# Mutating a minibinder against a Bacillales thioredoxin family protein

Our target is a thioredoxin family protein from Bacillales: MNEWTKEQFLKRLEKGDSGTLYLYTPLCGTCKVAGKMVEVLHEMFPKLSMGKADVNYLPDLAGKFQIESVPCLLLFKNGEVIEKIYAFYSVPFLYEKLTSL

We start from this three-helix minibinder of 67 residues: SSSAENRELKERLKEIMERLRNGDPDLFESFKSIFADEDGEEDDEEIRALVLEFLEELLEYMEEQEQ

Co-folded model of the target and the binder:
């Protein structure tokens, strides 16, 4: 998955894209496993817009979407953020979330 | 999702798994860049096994949904 800036993410929402933004920090131990789950699913959904970002570089976005912790997966559909996921659980769980986009 | 969409996704998953098992270098390098630790010294077979474990869990789930 590509690293996104705030501007790149907001442009995808403006275009009406559907997909995910994976939010992490480098010091987050659980983010390593969570990120791998999302990367596996990235290969399954080539039509979704999927990116990642270190939340430390996105303070305005973290405030706007009320990001309380990492790892966090933002789901967006037709240009709108519709869900925040903090508990990733398993690849099958995330798979089902992505099929709804 | 529709039955046709689920069937297409299952076929894609099986194709990805087959390419990984056969040593497809482009696909493996994509996963290696994400699964490798900061040291970059992991055994390629350990990385391949971890990726396949995630994909096998998903395939098992999808097959259970058909029953």
């Amino acid at each position: 998955m590509n690293e996104w800036t705030k501007e790149q993410f907001l442009k995808r929402l403006e275009k009406g894209d559907s997909g995910t933004l994976y939010l992490y920090t480098p010091l987050c131990g659980t983010c390593k496993v969570a990120g791998k789950m999302v990367e596996v699913l990235h290969e399954m959904f080539p039509k979704l817009s999927m990116g990642k970002a270190d939340v430390n570089y996105l303070p305005d976005l973290a405030g706007k979407f009320q990001i309380e912790s990492v790892p966090c997966l933002l789901l967006f559909k037709n240009g709108e953020v519709i869900e925040k996921i903090y508990a990733f659980y398993s690849v099958p769980f995330l798979y089902e979330k992505l099929t709804s986009l | 999702s529709s039955s046709a969409e689920n069937r297409e996704l299952k076929e894609r998953l099986k194709e990805i798994m087959e390419r990984l098992r056969n040593g497809d270098p482009d696909l493996f390098e994509s996963f290696k860049s994400i699964f490798a630790d900061e040291d970059g010294e992991e055994d390629d077979e350990e990385i391949r096994a971890l990726v396949l474990e995630f994909l096998e869990e998903l395939l098992e789930y999808m097959e259970e949904q058909e029953q």

Let's look at the site. On the target, a helical stretch presents hydrophobic V40 and M44 among charged K36, E39 and E43, followed by F45 and P46 in a loop. Another helical stretch supplies V91, P92, Y95 and E96.

All structures and effects on binding here are computed, not measured. We compare each mutant with the parent sequence, meaning the best design so far.

## L9M/L13W

We begin in binder helix 1, where L9 rests against target M44, F45 and Y95, and L13 also meets M44. So here's the deal with L9M/L13W: it is predicted to bind far worse. It has no reliable pose, so we can't read new contacts. Tryptophan may be too bulky here, but either mutation could be responsible.

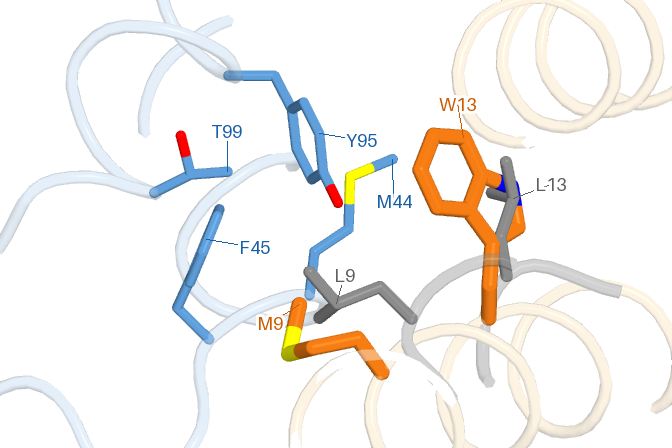
L9M/L13W near target M44, F45 and Y95, with old side chains gray, new ones orange and target residues blue. Here and below, any dashes link polar atoms that lie close in one sampled model; the text counts only contacts that most of the models share.

## L13F/D37Y

Binder L13 contacts target M44, while D37, in a binder loop, only grazes target K32. Once L13F/D37Y is made, the predicted interaction is severely undermined. Again the binder can't be placed with confidence. Both mutants so far put a ring at position 13, which suggests crowding without proving it.

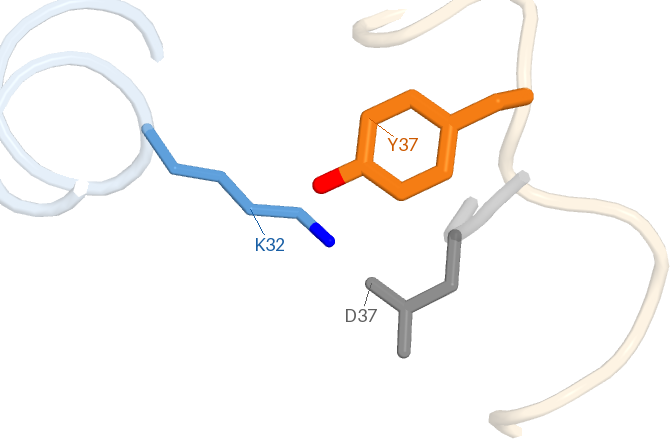
D37Y beside target K32, with the mutant laid onto the earlier design's pose.

## D37T/F54Y

Binder D37 skims target K32, and F54, in helix 3, lies against target K36, V40 and V91. Compute D37T/F54Y against the parent sequence, and the outcome is positive for binding. We carry both mutations forward.

T37 makes no lasting contact, Y54 leans on target K36, and binder I34 picks up target G35. Tyrosine's hydroxyl may suit the border between hydrophobic and charged surface, though we can't separate its effect from the loop change.

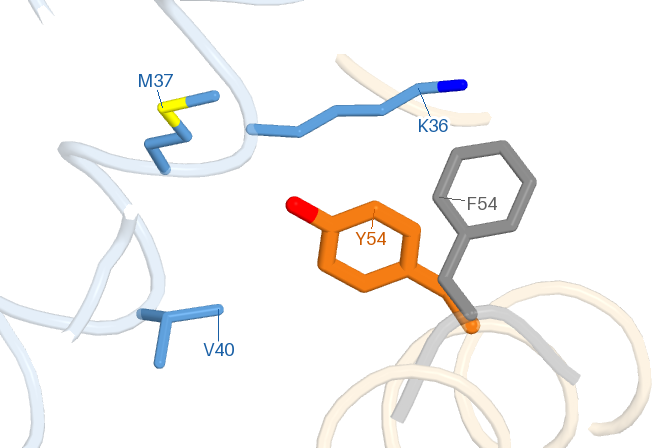
F54Y near target K36, M37 and V40, with the old binder laid onto the new pose.

## R12M/L13G

In our new parent sequence, R12 and L13 both touch target M44. Introduced here, R12M/L13G produces a loss in predicted binding. M12 sits against target M44 and P46, G13 hardly reaches M44, and binder I34 loses target G35. Glycine removes a hydrophobic side chain and tends to destabilize helices, so it plausibly contributes.

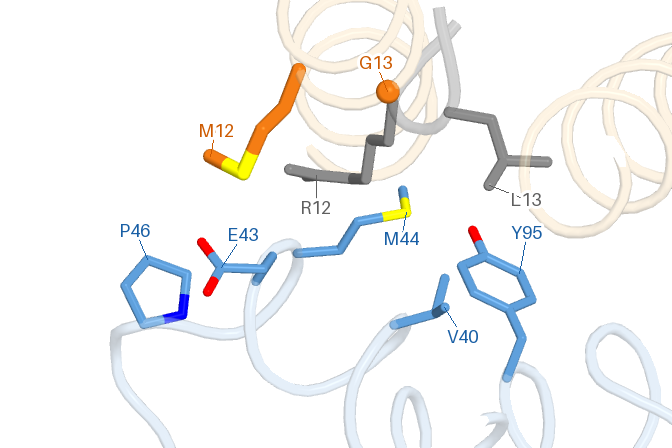
R12M/L13G with target V40, E43, M44, P46 and Y95.

## Y54F/L58F

Over in helix 3, Y54 contacts target K36 and L58 contacts target V91. The thing to note about Y54F/L58F is that it greatly weakens predicted affinity.

Yet both rings touch more: F54 meets target K36, M37, V40 and V91, and F58 meets target M44, V91, P92 and Y95. These contacts don't explain the loss. The missing hydroxyl or an awkward fit at position 58 might.

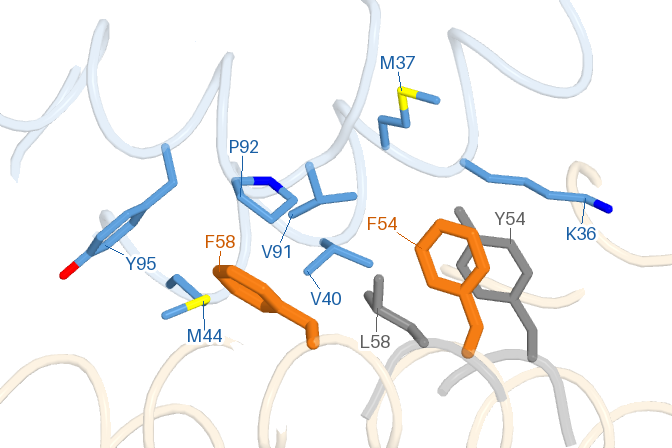
Y54F/L58F among target K36, M37, V40, M44, V91, P92 and Y95.

## N6W/M62L

Now take two binder residues near target P92: N6 in helix 1 brushes it, and M62 in helix 3 rests on it. With N6W/M62L in place, the binder roughly matches the parent sequence in predicted binding. Both new side chains contact that proline, apparently to no net benefit, and neither is kept.

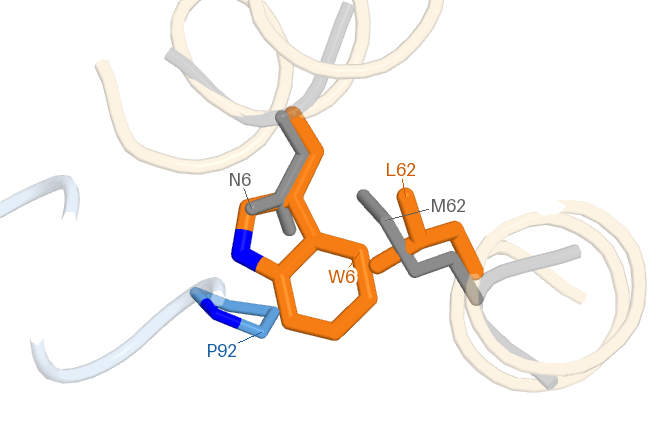
N6W/M62L around target P92.

## N6R

Here binder N6, with its faint contact to target P92, changes alone. The story with N6R is that it is predicted to bind better, and it becomes the parent sequence.

R6 forms a salt bridge with target E96. Meanwhile binder L58 gains target P92, and binder I34 lets go of target G35. The charge pairing is the likely benefit, since arginine offers a positive charge that asparagine and tryptophan lack.

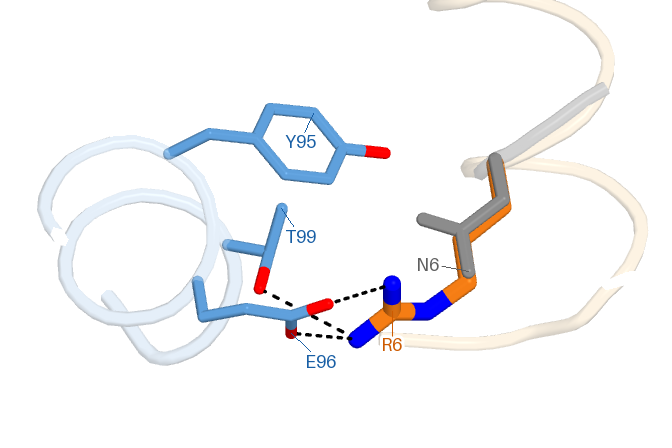
N6R near target Y95, E96 and T99, with the old binder laid onto the new pose.

## I34W/E57H

I34, in binder helix 2, lies against target K36 and E39, and E57, in helix 3, against target P92. Once we make I34W/E57H, the modelled interaction weakens.

W34 spreads across target Y22, K32, G35, K36, E39 and K52, and binder Y54 gains target K36, but H57 has no stable partner. Losing the proline contact may outweigh those additions, or the tryptophan may itself fit poorly.

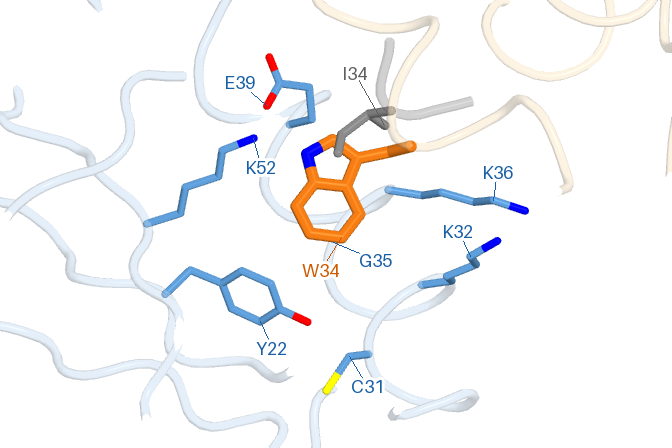
I34W with target Y22, K32, G35, K36, E39 and K52.

## M62Q

Binder M62 currently sits against target Y95. Put into the parent sequence, M62Q produces a large loss in computed binding.

Q62 touches target P92 instead, and the pose shifts. Despite some new contacts, binder R6 loses its bridge to target E96, and binder E5 comes close to that like charge. Binder L9 and R12 also lose target F45 and P46, respectively. The damage probably comes from this wider rearrangement.

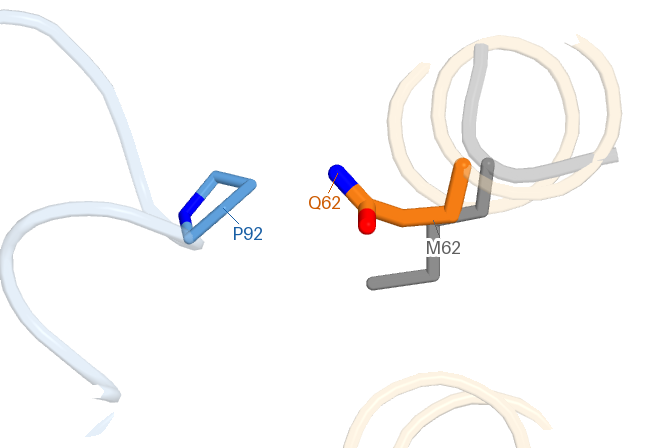
M62Q beside target P92, with the old binder laid onto the new pose.

## L13K/I34V

Binder L13 covers target M44, and binder I34 meets target K36 and E39. Note what L13K/I34V does: it sharply lowers predicted affinity. No trustworthy pose emerges. Burying lysine's charge against methionine would be costly, so position 13 is a reasonable suspect, though this pair doesn't isolate it.

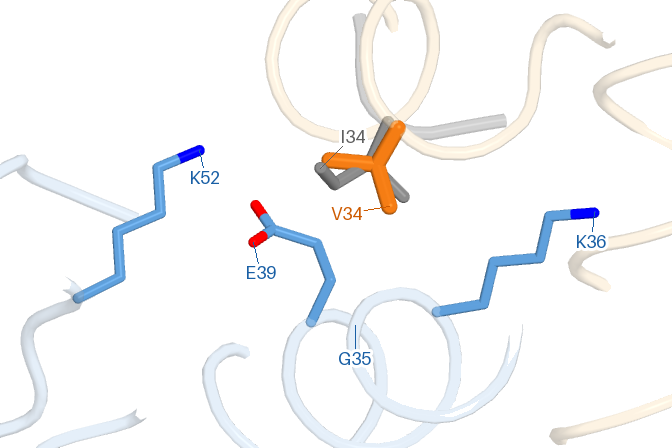
I34V with target G35, K36, E39 and K52.

## L58M

Binder L58 nestles against target V91, P92 and Y95. With L58M in place, the binder is predicted to fall far short of the parent sequence.

M58 keeps those partners and adds target M44. Other contacts appear too, but binder L9, F35 and E57 lose target M44, V40 and P92, respectively. Trading branched leucine for longer, flexible methionine seems to disturb the surrounding fit, even though both are hydrophobic.

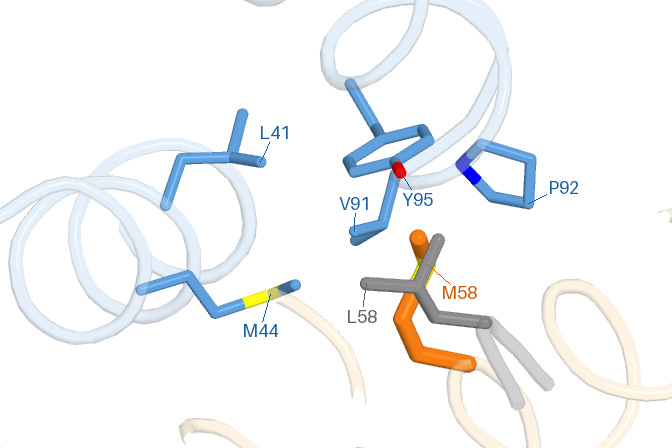
L58M among target L41, M44, V91, P92 and Y95.

## I16H/L58V

I16, in binder helix 1, touches target E43 and M44, while binder L58 touches target V91, P92 and Y95. Computed against the parent sequence, I16H/L58V comes out negative for binding.

H16 retains both partners, but V58 reaches only target V91. Target E96 again loses binder R6 and has binder E5 nearby. Valine may be too short, although histidine's polarity could also matter.

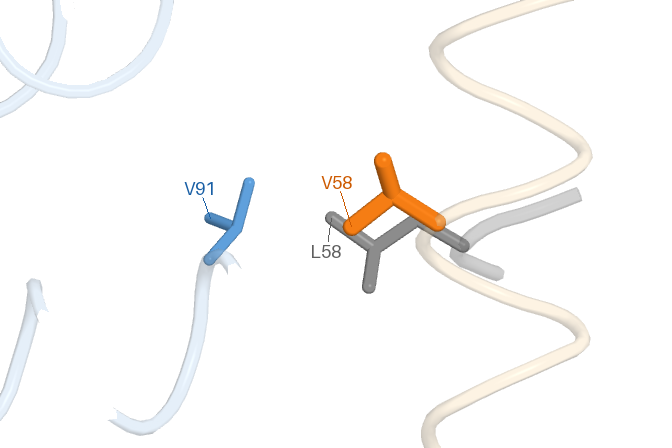
L58V beside target V91, with the old binder laid onto the new pose.

## Y54R

In this parent sequence, Y54 lies on target M37, V40 and V91. Introducing Y54R produces a steep drop in predicted binding. R54 only grazes target V40, and binder L55 and E57 lose target V40 and P92, respectively. A flexible, charged side chain is probably a poor substitute for a ring on this hydrophobic patch.

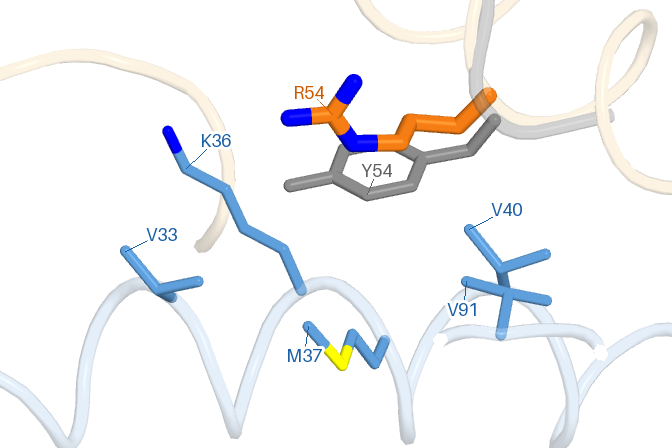
Y54R with target V33, K36, M37, V40 and V91.

## F31M/L58M

F31, in binder helix 2, spans target E39, V40 and E43, and binder L58 sits on target V91, P92 and Y95. The point to note for F31M/L58M is that expected affinity is much weaker.

M31 holds only target E43. M58 again adds target M44 as binder L9 loses it, and binder Y54 leaves target V40. Since L58M alone is already so costly, we can't tell what F31M contributes.

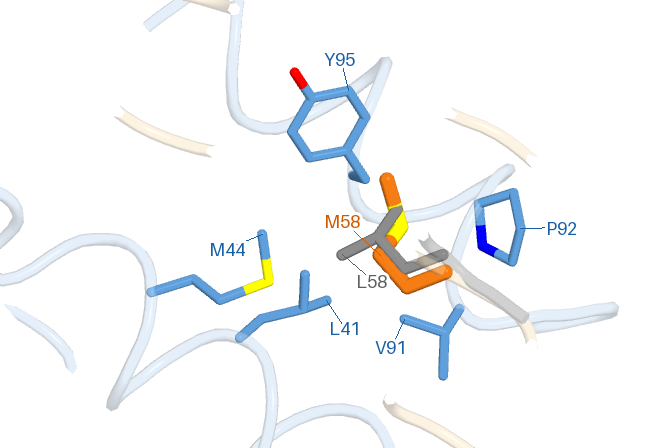
L58M with target L41, M44, V91, P92 and Y95.

## R12N/L50E

Binder R12 hydrogen-bonds to the backbone of target E43 and contacts target M44 and P46. L50, in helix 3, just reaches target K36. With R12N/L50E in place, predicted binding is about level with the parent sequence, which we retain.

N12 makes no persistent contact, while E50 forms a salt bridge with target K36 and binder I34 gains a backbone hydrogen bond to target K32. Gains and losses may cancel.

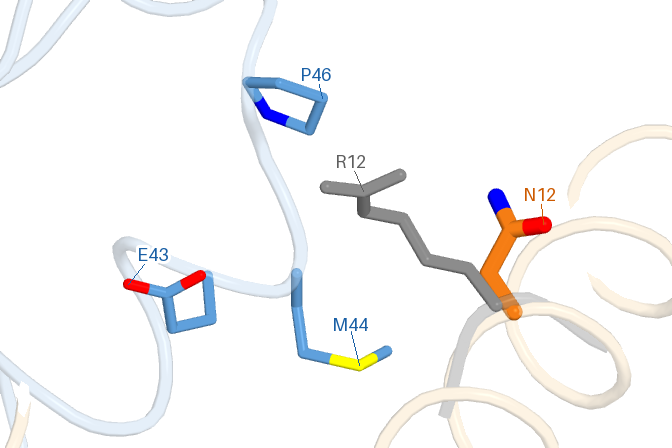
R12N near target E43, M44 and P46.

## S30R/I34V

In helix 2, S30 hydrogen-bonds to target E43, and I34 rests on target K36 and E39. So here's how S30R/I34V fares: it is predicted to bind better, and both mutations join the parent sequence.

R30 makes a salt bridge with target E43, and V34 keeps isoleucine's partners, although binder L55 loses target V40. The new charge pair is a plausible explanation, but neither mutation is tested alone.

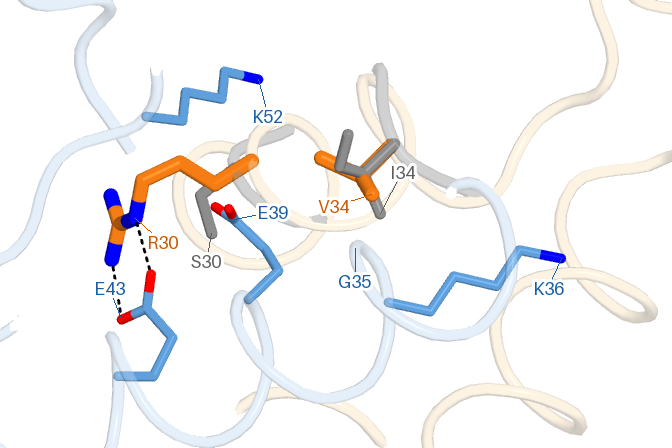
S30R/I34V with target G35, K36, E39, E43 and K52.

## S1P/M62Q

S1, at the binder's tip, lightly touches target T99, and binder M62 lies on target Y95. Once S1P/M62Q is made, the predicted interaction is essentially preserved, and the parent sequence stays.

P1 settles against target T99. This time Q62 stays on target Y95 and hydrogen-bonds to it, and binder L55 regains target V40. Glutamine's effect apparently depends on context, whether that is P1 or the changed helix 2.

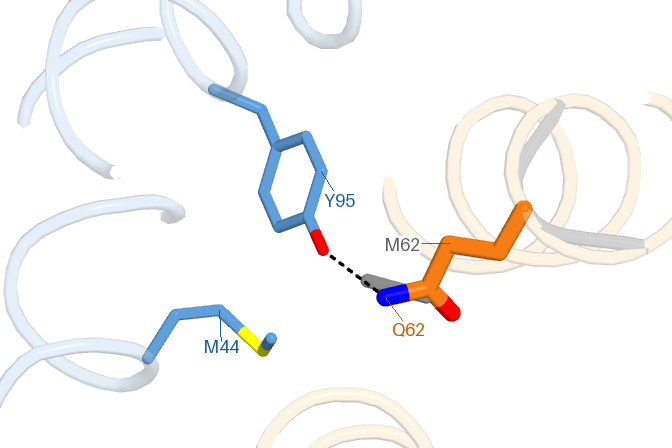
M62Q near target M44 and Y95.

## I16L

Binder I16 sits against target E43 and M44. Computed against the parent sequence, I16L is about flat for binding, so isoleucine stays. L16 has the same partners, while binder Y54 gains target M37 and binder F35 loses target V40. Either branching pattern seems acceptable here.

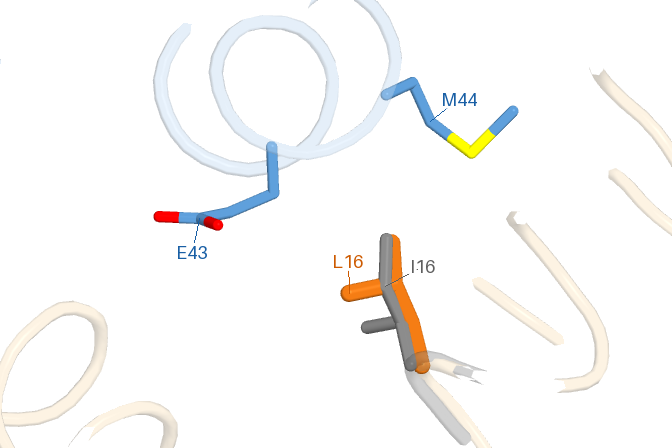
I16L beside target E43 and M44.

## The design with N6R/S30R/I34V/D37T/F54Y

Our best design overall is this one: SSSAERRELKERLKEIMERLRNGDPDLFERFKSVFATEDGEEDDEEIRALVLEYLEELLEYMEEQEQ

It is predicted to bind far better than the starting design, and its interface is modelled with confidence.

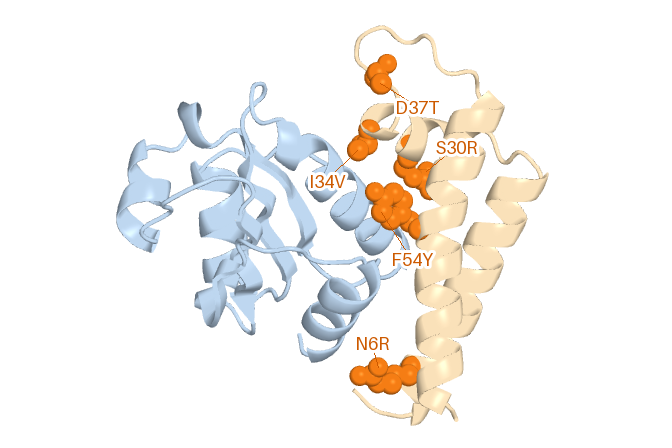
The whole final complex, with the target pale blue, the binder pale orange and side chains that differ from the start as orange spheres.

## What this target wants from a binder

The predictions favor a closely fitted hydrophobic center. Binder L9, L13 and I16 gather on target M44, with leucine also acceptable at 16, and binder F31 and F35 cover target V40. Position 54 does best with a ring, here tyrosine, over target V40 and V91. Position 58 favors leucine against target M44, V91, P92 and Y95. Binder Y61 and M62 round out the cover on target Y95.

Around that center, the predictions favor complementary charge: arginine at 6 for target E96, and arginine at 30 for target E43, the latter seen only together with valine at 34.

They argue against arginine at 54 and methionine at 58, and make glutamine at 62 a risk. From paired mutations, they also caution against phenylalanine or valine at 58, and rings, lysine or glycine at 13. And they give us no reason to add bulk just to touch more of the target, since several mutants that do so are predicted to bind worse.